# An antibody Fv against a RelE/ParE family toxin

The target is a type II toxin-antitoxin system RelE/ParE family toxin from an unclassified Zunongwangia, possibly one domain of it: MAFKILITTEAKVDIAEGVEWYEDKSAGLGEKFLQDLDLQLNYISRFPEHFQTRDTGFREIGLDKFPYVIVYVFKSNNVIILAVFNTYQDPTKKP

The starting Fv, with heavy (HC) and light (LC) variable domains, is: VH: EVQLLESGGGLVQPGGSLRLSCAASGLSKVGSLNTWVRQAPGKGLEWVSGIESSSGDTYYADSVKGRFTISRDNSKNTLYLQMNSLRAEDTAVYYCAKAYIAGMGLAYWGQGTLVTVSS VL: DIQMTQSPSSLSASVGDRVTITCRSSQGIGSDLAWYQQKPEKAPQSLIYATRYRFSGVPSRFSGSGSGTDFTLTISNLQPEDFATYYCQQDYDYILTFGGGTKVEIK

Here is the predicted structure of the unmutated complex.
């Protein structure tokens, strides 16, 4: 079965900012961003350890159609989403 | 766009049972929190039950625990609410509502189905 | 369960007014608060999630603020279609509690 997704306050803000930004660019684009995000969340909920831990101890999965990565940990049978990071941003702002 | 349509409401006597359905159409239905929210005549919104789509974990308001069961059929993209041991205070319009991502608000609402529990 | 206290329960206002509705939680919920609009005999409509972010299609005259336990919905330049009942809802946990509602009526 799949594991529970828990999203931190910081990650929720990241998602909300992304949705707002894309919806500003074109009506409906925010929803497409959410669809891509949802697909990746569903994948890591089933296969949380597919992606190796980085030097930070965190794992990452990229979105298919948007330049973002989901930064997460798998702990106590929960997938904890720490950030949803725009890959065009300064990488030092990533957790 | 996601469209939600409830069905299964009606008139039932106290102690009876009903099963509500919520069919989803349009976009993807994955990675969400699926809920039932009810509204008694002239009253406010009351959350009833939810199911987290990834884990399948279920949650219930205290007022319905042990009597109501939420479930989902992913192959049919349909949410269910089995309501047993119905009481007069369960009389309400029942809405299905869906968060696109859990914790980011209920983005999609159905139009509601009326359940009346009366002798 | 997290209790949500909404005030006022009703208010009267004129078109063009600025209206403020408050919502208080019984414990800290961070920014995990949403607002919904409901017109008589209609399903609720989603307004705001995560305290301040508008759902798609929601006019900019709707704004949200707050954190922790105290939250505010503000409607600037009230329009005829804004006369409705407004509900807050916490989604900090999976037990999604609603406030009691605020009915906004034409003066």
């Amino acid at each position: 079965m799949a594991f529970k997704i828990l999203i931190t306050t910081e990650a929720k803000v990241d998602i909300a900012e992304g949705v707002e930004w894309y919806e500003d660019k074109s009506a409906g684009l925010g929803e497409k961003f959410l669809q891509d995000l949802d697909l990746q969340l569903n994948y890591i909920s089933r296969f949380p350890e597919h992606f190796q831990t980085r030097d930070t101890g965190f794992r990452e999965i990229g979105l298919d159609k948007f330049p973002y990565v989901i930064v997460y940990v798998f702990k106590s049978n929960n997938v904890i989403i720490l950030a949803v990071f725009n890959t065009y941003q300064d990488p030092t702002k990533k957790p | 766009e996601v469209q939600l349509l409830e069905s299964g409401g009606g008139l039932v006597q106290p102690g009876g049972s009903l099963r509500l359905s919520c069919a989803a159409s349009g976009l993807s239905k994955v990675g969400s929190l699926n809920t039932w929210v009810r509204q008694a005549p002239g009253k406010g919104l009351e959350w009833v039950s939810g199911i987290e789509s990834s884990s399948g974990d279920t949650y219930y308001a205290d007022s319905v625990k042990g009597r109501f069961t939420i479930s989902r059929d992913n192959s049919k993209n349909t949410l269910y609410l089995q309501m047993n041991s119905l009481r007069a205070e369960d009389t309400a319009v029942y809405y299905c509502a869906k968060a696109y991502i859990a914790g980011m608000g209920l983005a999609y609402w159905g139009q509601g189905t009326l359940v009346t529990v009366s002798s | 369960d997290i209790q949500m206290t909404q005030s006022p329960s009703s208010l009267s206002a004129s078109v063009g007014d600025r209206v403020t509705i408050t919502c208080r939680s019984s414990q800290g919920i961070g920014s995990d608060l949403a607002w919904y609009q409901q017109k008589p005999e209609k399903a609720p409509q989603s307004l705001i999630y995560a305290t301040r972010y508008r759902f798609s299609g929601v006019p900019s005259r709707f704004s949200g603020s707050g954190s922790g336990t105290d939250f505010t919905l503000t409607i600037s330049n009230l329009q005829p279609e804004d006369f409705a009942t407004y509900y807050c809802q916490q989604d900090y946990d999976y037990i999604l509690t609603f406030g009691g509602g605020t009915k906004v009526e034409i003066k």

The site spans the target's strand around Lys4 and Ile5, a helix carrying Thr9, Lys12, Ala16 and Glu17, and a helical stretch from Glu31 to Ser45. Numbering is sequential along each chain, without an antibody scheme. All structures and binding changes here are computed, and none is measured at the bench. Each trial is compared with the parent sequence, the best design up to that point.

## CDR-H1, CDR-L1 and CDR-H2

Trial 1 makes HC Leu27Ala, shortening a leucine that packs against target Gln35. Predicted binding is essentially unchanged, and the parent stays. Alanine only grazes Gln35, so the leucine's packing probably contributes little.

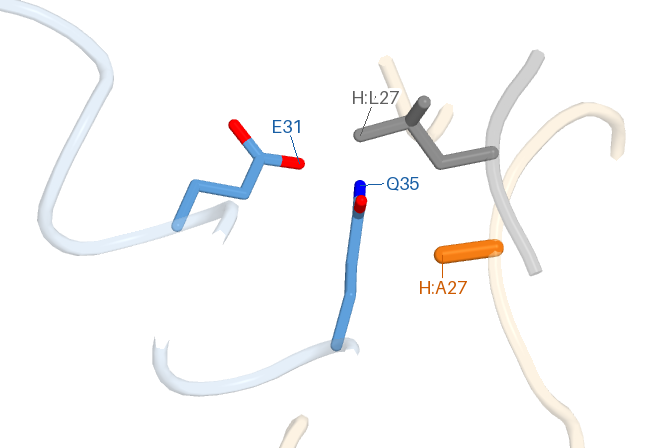
HC Leu27Ala near target Glu31 and Gln35, with the old side chain gray, the new one orange and target residues blue. Dashes in these pictures mark polar contacts in a single prediction; the text counts only contacts that most of the models share.

Trial 2 introduces LC Gly30Lys where the glycine has no steady target contact. The predicted effect is positive, and this becomes the parent sequence. Lysine packs on target Thr9, and the added reach of its long side chain may explain the gain. Meanwhile, HC Ile101 leaves target Leu41 and HC Tyr108 loses its hydrogen bond to target Glu31.

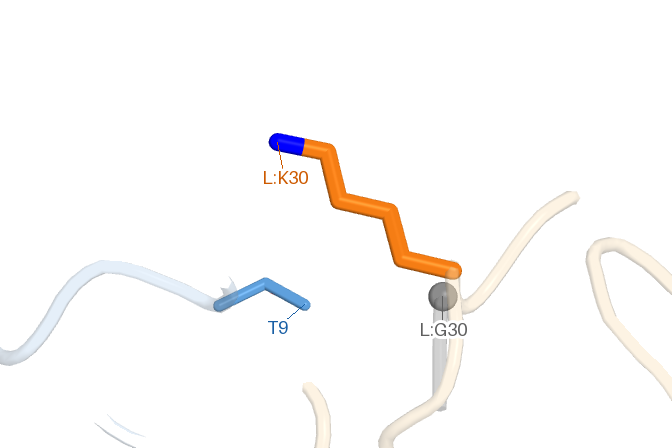
LC Gly30Lys beside target Thr9.

Trial 3 combines HC Ser53Gly, HC Ser54Ile and LC Arg52Ser. HC Ser53 makes no steady contact, HC Ser54 hydrogen-bonds to the backbone of target Phe3, and LC Arg52 brushes target Glu17. The modelled interaction gets much weaker. The isoleucine packs on target Ile5 and Leu41, but the backbone bond goes, LC Ser52 has no partner, and HC Asp57 stops packing on target Lys4. Lost polar contacts or a more flexible loop could be responsible.

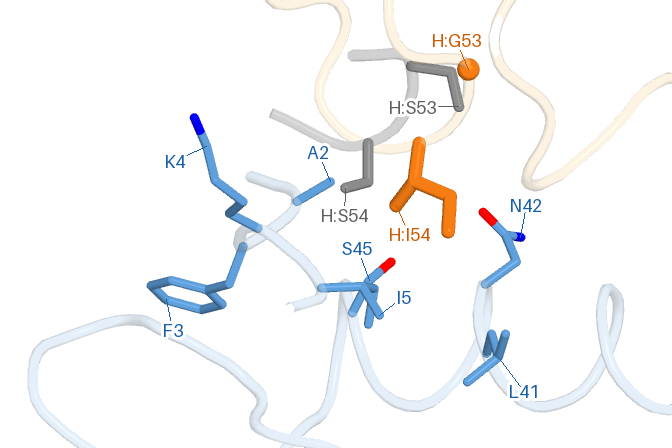
HC Ser54Ile and Ser53Gly with target Phe3, Lys4, Ile5 and Leu41.

## CDR-L2 and the helix around target Ala16

Trial 4 makes HC Val30Ser, HC Ser55Thr and LC Tyr53Met. The valine barely reaches target Asp38, the serine packs on target Lys4, and the tyrosine lies against target Ala16 and Glu17, hydrogen-bonding to the latter. This variant is expected to be a far weaker binder. Methionine keeps only Ala16, threonine slips off Lys4, and HC Ser30 still just grazes Asp38. Loss of the broad tyrosine ring is one of several possible causes.

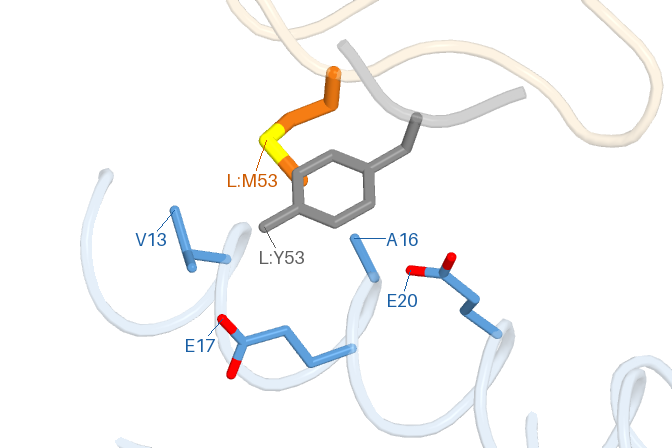
LC Tyr53Met facing target Val13, Ala16, Glu17 and Glu20.

Trial 5 pairs LC Tyr53Met with HC Tyr100Val, replacing a second tyrosine that packs on target Leu34 and hydrogen-bonds to the backbone of target Gln35. The pair is predicted to weaken binding greatly. Methionine touches both Ala16 and Glu17 this time, and valine keeps Leu34, but both hydrogen bonds are gone. These less extensive, nonpolar side chains may be poor stand-ins for the rings.

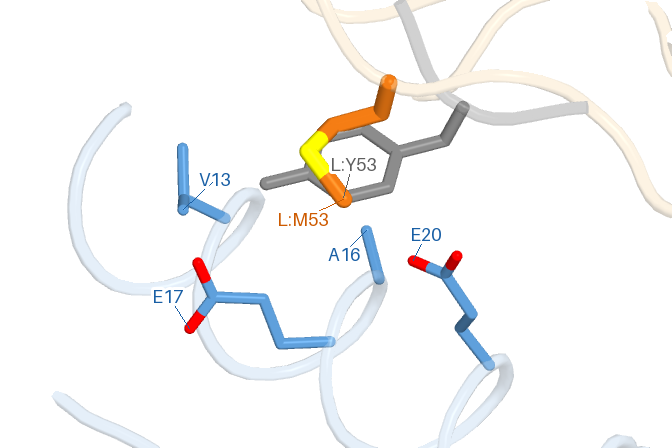
LC Tyr53Met over target Ala16 and Glu17.

Trial 6 brings together HC Leu27Tyr, HC Met104Glu and LC Tyr53His. In this parent the leucine has no steady contact, the methionine packs on target Lys12, Ile15 and Ala16, and the tyrosine holds Ala16 and Glu17. The predicted effect is strongly negative. The complex is too uncertain for new contacts to be assigned. Placing a carboxylate against nonpolar Ile15 and Ala16 could be costly, but that is conjecture.

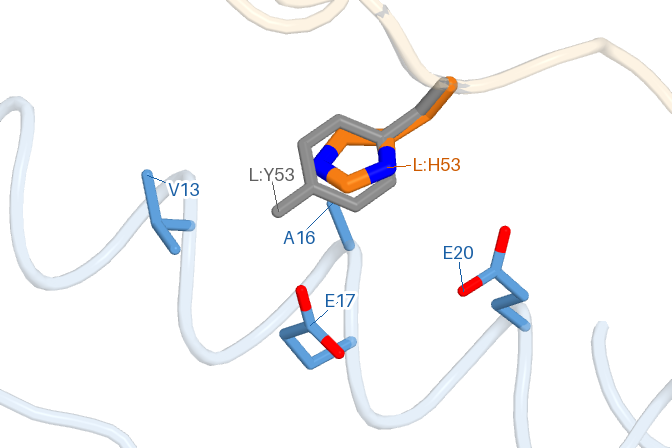
LC Tyr53His laid onto the parent's pose, near target Ala16 and Glu17.

Trial 7 makes HC Asp57Tyr, HC Tyr108Ser and LC Tyr53Ile. The aspartate forms a salt bridge with target Lys4, HC Tyr108 skims target Glu31, and LC Tyr53 sits on Ala16 and Glu17. The modelled interaction again gets far weaker. The pose shifts, neither new HC residue finds a steady contact, and isoleucine retains only Ala16. HC Ser55 and Tyr59 also release Lys4, suggesting that both the strand and the helix are less well held.

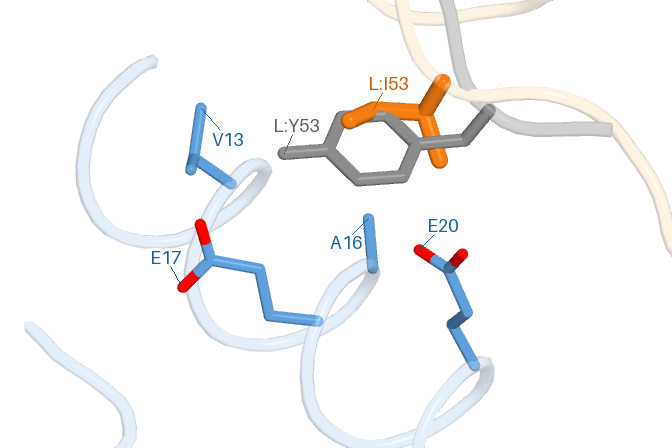
LC Tyr53Ile alongside target Ala16 and Glu17.

## Around target Lys4, Thr9 and Glu31

Trial 8 tests HC Ser55Thr with LC Ser31Ile. The first serine packs on target Lys4, and the second hardly touches target Thr9. The pair is predicted to strengthen binding, and both substitutions are carried forward. Threonine stays on Lys4, while isoleucine takes over the Thr9 packing from LC Lys30, and HC Tyr108 regains its bond to target Glu31. A branched hydrocarbon plausibly suits the methyl group of Thr9, although neither substitution is tested alone.

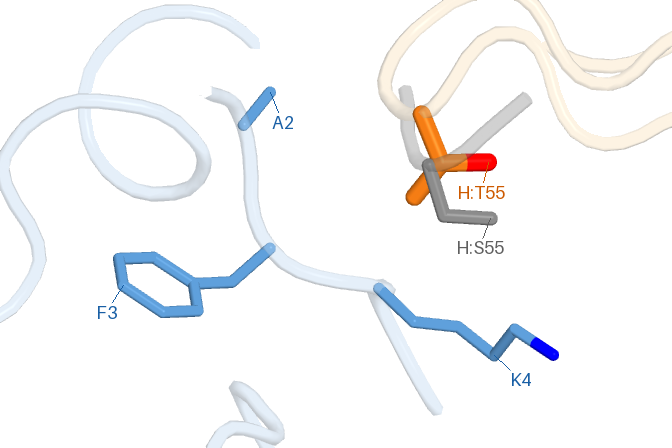
HC Ser55Thr next to target Ala2, Phe3 and Lys4.

Trial 9 makes HC Thr55Asp, HC Tyr100Asn and LC Ile31Tyr. The threonine packs on target Lys4 and the isoleucine on target Thr9, while HC Tyr100 covers target Leu34 and Gln35 and bonds to the Gln35 backbone. The variant is expected to be a much weaker binder. Aspartate adds a salt bridge to Lys4 and the new tyrosine still meets Thr9, but asparagine keeps only Leu34. Any benefit of the charge pair seems outweighed, perhaps by the loss at Gln35.

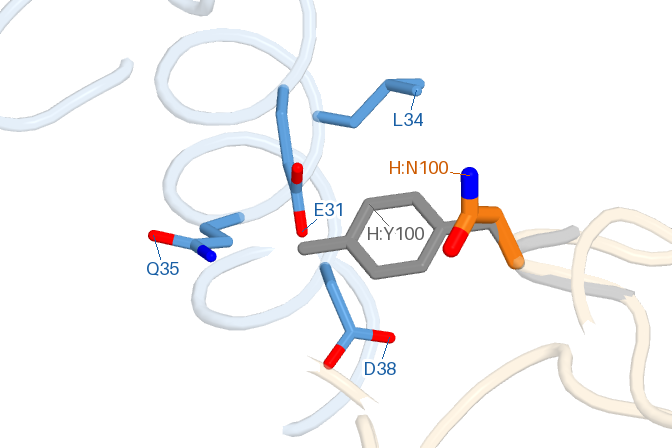
HC Tyr100Asn with target Glu31, Leu34, Gln35 and Asp38.

In trial 10, HC Tyr108Arg replaces a hydrogen-bond partner of target Glu31, and LC Tyr49Ile replaces a framework ring on target Ala16. The predicted effect is neutral, so the parent is kept. Arginine forms a salt bridge with Glu31, and isoleucine packs on Ala16 and Val19. Each preserves the old residue's role, while a salt bridge gained from HC Lys98 to target Asp38 may offset those lost at target Lys4 and Glu17.

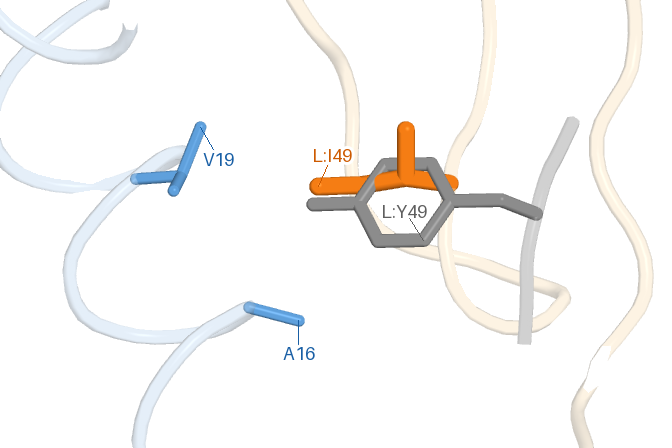
LC Tyr49Ile against target Ala16 and Val19.

## The helix around target Asp38 and the CDR-L1 contacts

Trial 11 combines HC Gly31Val, Ser54Ile and Gly103Ile. HC Gly31 has no steady contact, HC Ser54 skims target Ala2, Phe3, Asn42 and Ser45, and HC Gly103 barely meets target Lys12. The modelled interaction gets stronger, and all three enter the parent sequence.

HC Val31 packs on target Leu41 and Asn42 and hydrogen-bonds through its backbone to target Asp38. HC Ile103 packs on target Leu34, while HC Ile54 remains peripheral. HC Lys29 now lies along target Leu34, Gln35 and Asp38 as HC Tyr100 withdraws. Replacing glycines with branched side chains may both cover exposed leucines and restrain the loops, but the credit belongs to the set.

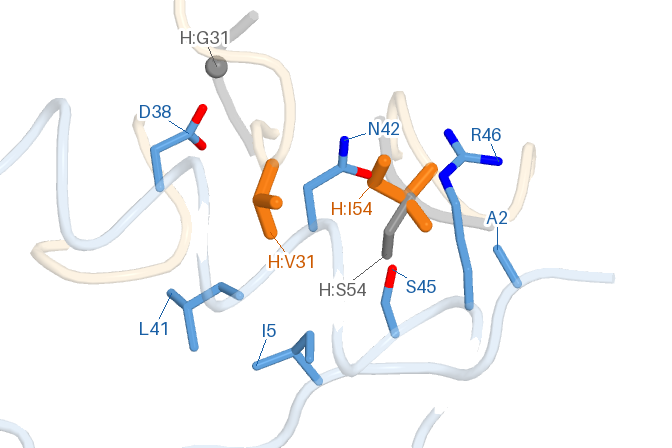
HC Ser54Ile and Gly31Val near target Asp38, Leu41, Asn42 and Ser45.

Trial 12 makes HC Ser28Ile, at a residue that brushes target Gln35, and LC Asp32Ala, at the salt-bridge partner of target Lys12. The predicted effect is large and negative. Neither new residue has a steady contact, and the bridge from HC Glu52 to target Lys4 also disappears. Leaving Lys12 without its countercharge is a likely cause.

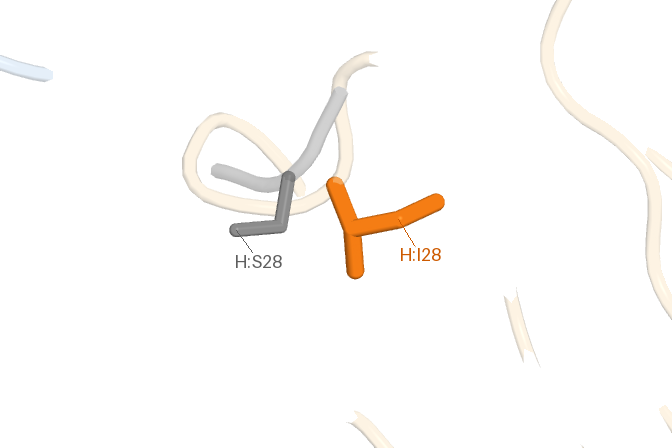
HC Ser28Ile, with no target residue close enough to be drawn.

Trial 13 joins LC Asp32Ala to HC Val31Gln and LC Tyr49Arg. The aspartate pairs with target Lys12, the valine engages target Asp38, Leu41 and Asn42, and the tyrosine rests on target Ala16. Together they are predicted to weaken binding sharply. Alanine contacts nothing steadily, glutamine only grazes target Ile5, and arginine barely reaches target Val19. The missing salt bridge may again matter, compounded by polar groups replacing nonpolar packing.

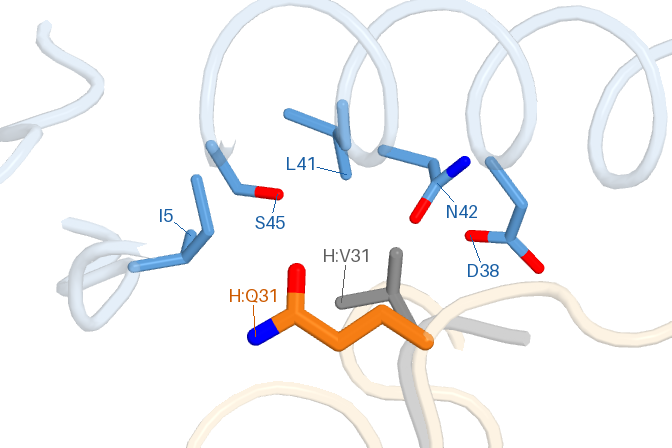
HC Val31Gln with target Ile5, Asp38, Leu41 and Asn42.

## LC contacts and the HC loops

Trial 14 makes LC Ile31Trp and Arg52Met. The isoleucine packs on target Thr9, and in this parent the arginine forms a salt bridge with target Glu17. The modelled interaction gets much weaker. Tryptophan hardly touches Thr9 despite its size, and methionine has no steady contact. A poorly fitting ring and the lost charge could both contribute.

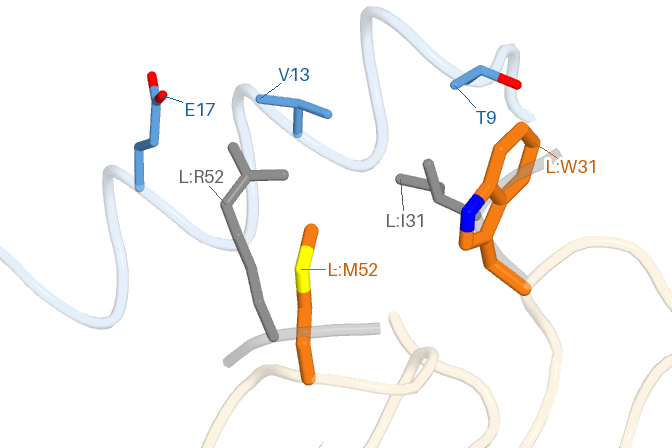
LC Ile31Trp and Arg52Met with target Thr9, Val13 and Glu17.

Trial 15 tests LC Tyr94Asn alone, at a residue that now only skims target Lys4 and Ile5. Predicted binding holds about level, and the parent stays. Asparagine just brushes Lys4, so the ring appears dispensable here. HC Lys29 loses its salt bridge to target Glu31, but HC Tyr100 picks up a hydrogen bond to that residue.

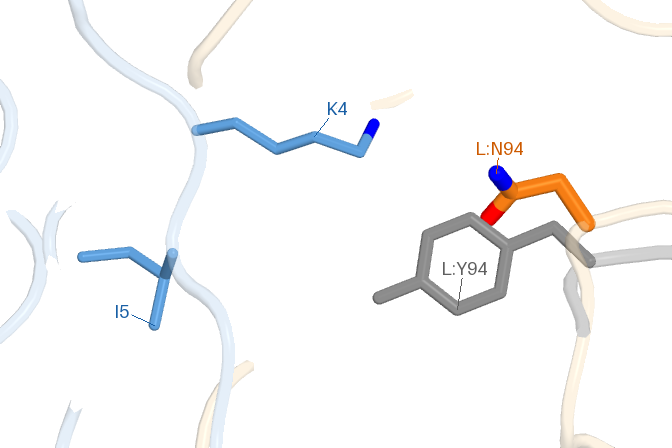
LC Tyr94Asn beside target Lys4 and Ile5.

Trial 16 pairs HC Ile54Lys with LC Tyr49Asn. The isoleucine lightly touches target Ala2, Phe3, Asn42 and Ser45, and the tyrosine packs on target Ala16. A far weaker binder is expected. Lysine packs on Ala2 and Asn42 and hydrogen-bonds to Asn42, whereas asparagine loses contact with the target. Since isoleucine at LC position 49 was tolerated in trial 10, the loss of nonpolar cover over Ala16 is a reasonable suspect.

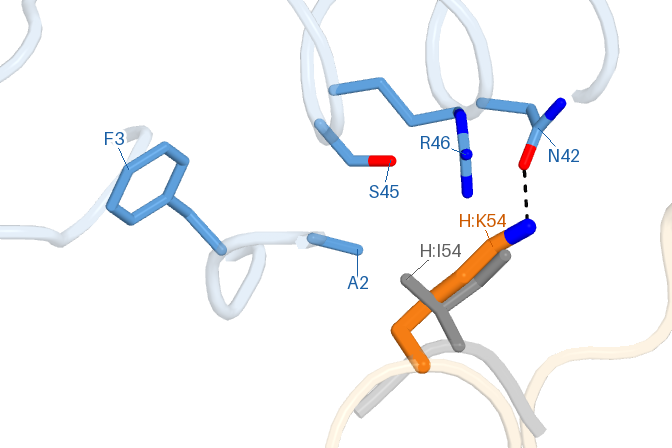
HC Ile54Lys near target Ala2, Asn42, Ser45 and Arg46.

Trial 17 makes HC Lys29Phe and Val31Ala. The lysine pairs with target Glu31 and packs on Leu34, Gln35 and Asp38, while the valine packs on target Leu41 and Asn42 and bonds to Asp38. There is little predicted change, and the parent is retained. Phenylalanine makes no steady contact, and alanine keeps only the backbone bond to Asp38. HC Tyr100 takes up Glu31 and Leu34, and HC Ile54 packs on target Ser45, which may compensate.

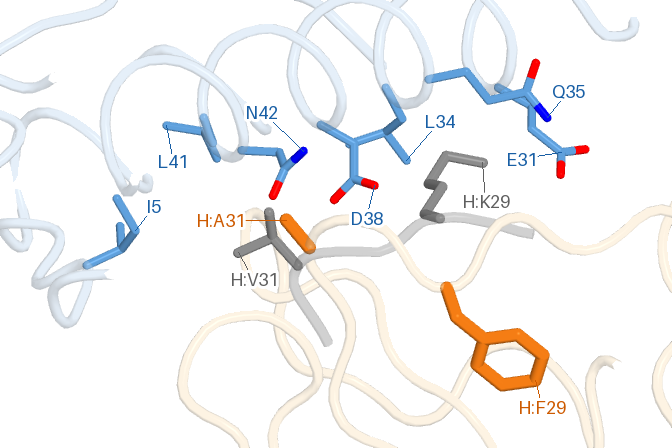
HC Val31Ala and Lys29Phe with target Glu31, Leu34, Asp38 and Leu41.

Trial 18 combines HC Tyr100Arg, HC Tyr108Trp and LC Tyr53Phe. HC Tyr100 has no steady contact in the parent, HC Tyr108 hydrogen-bonds to target Glu31, and LC Tyr53 packs on target Ala16 and Glu17 and bonds to Glu17. The modelled interaction stays about the same, leaving the parent in place. Arginine pairs with Glu31 and packs on target Leu34, perhaps making up for the disengaged tryptophan. Phenylalanine keeps the packing without the hydrogen bond, suggesting that the ring matters more than its hydroxyl.

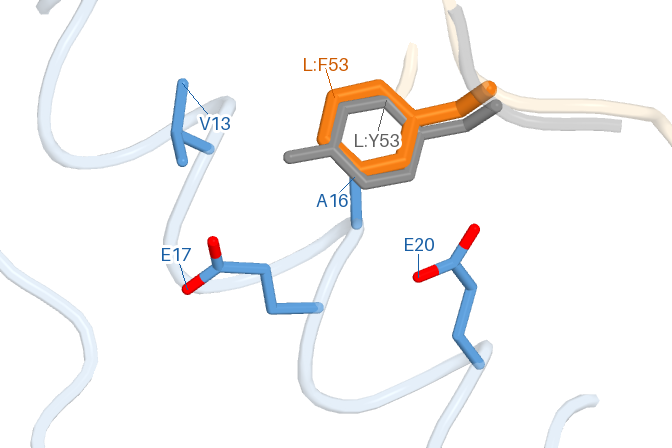
LC Tyr53Phe over target Ala16 and Glu17.

## What this target wants

The best design comes from trial 11 and carries HC Gly31Val, Ser54Ile, Ser55Thr and Gly103Ile with LC Gly30Lys and Ser31Ile. Its interface is modelled with confidence, and it is expected to be a much stronger binder than the starting Fv.

Its sequence is: VH: EVQLLESGGGLVQPGGSLRLSCAASGLSKVVSLNTWVRQAPGKGLEWVSGIESITGDTYYADSVKGRFTISRDNSKNTLYLQMNSLRAEDTAVYYCAKAYIAIMGLAYWGQGTLVTVSS VL: DIQMTQSPSSLSASVGDRVTITCRSSQGIKIDLAWYQQKPEKAPQSLIYATRYRFSGVPSRFSGSGSGTDFTLTISNLQPEDFATYYCQQDYDYILTFGGGTKVEIK

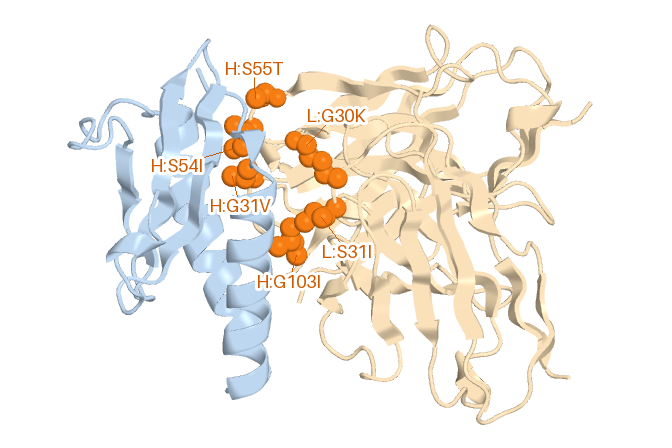
The final complex, with the target pale blue, the binder pale orange and side chains that differ from the start as orange spheres.

On the helix from target Thr9 to Glu17, the predictions favor a branched aliphatic residue at LC 31 against Thr9, an acid at LC 32 for Lys12, and a basic residue at LC 52 for Glu17. Target Ala16 is best covered by a hydrophobic side chain at LC 49 and a tyrosine or phenylalanine ring at LC 53.

On the HC side, they favor small or branched nonpolar residues at position 31, with its backbone bonded to target Asp38, and isoleucine at 103 against target Leu34. Target Lys4 is held by HC Glu52, Thr55 and Tyr59. Target Glu31 seems to accept a basic or hydrogen-bonding partner from HC 29, 100 or 108.

Most of these preferences are inferred from combined substitutions. With that caution, the predictions argue against removing the charges at LC 32 and 52, large rings at LC 31, polar residues at LC 49, and methionine, isoleucine or histidine at LC 53. They also disfavor glutamine at HC 31, glutamate at HC 104, and valine or asparagine at HC 100 while its tyrosine is engaged with the target.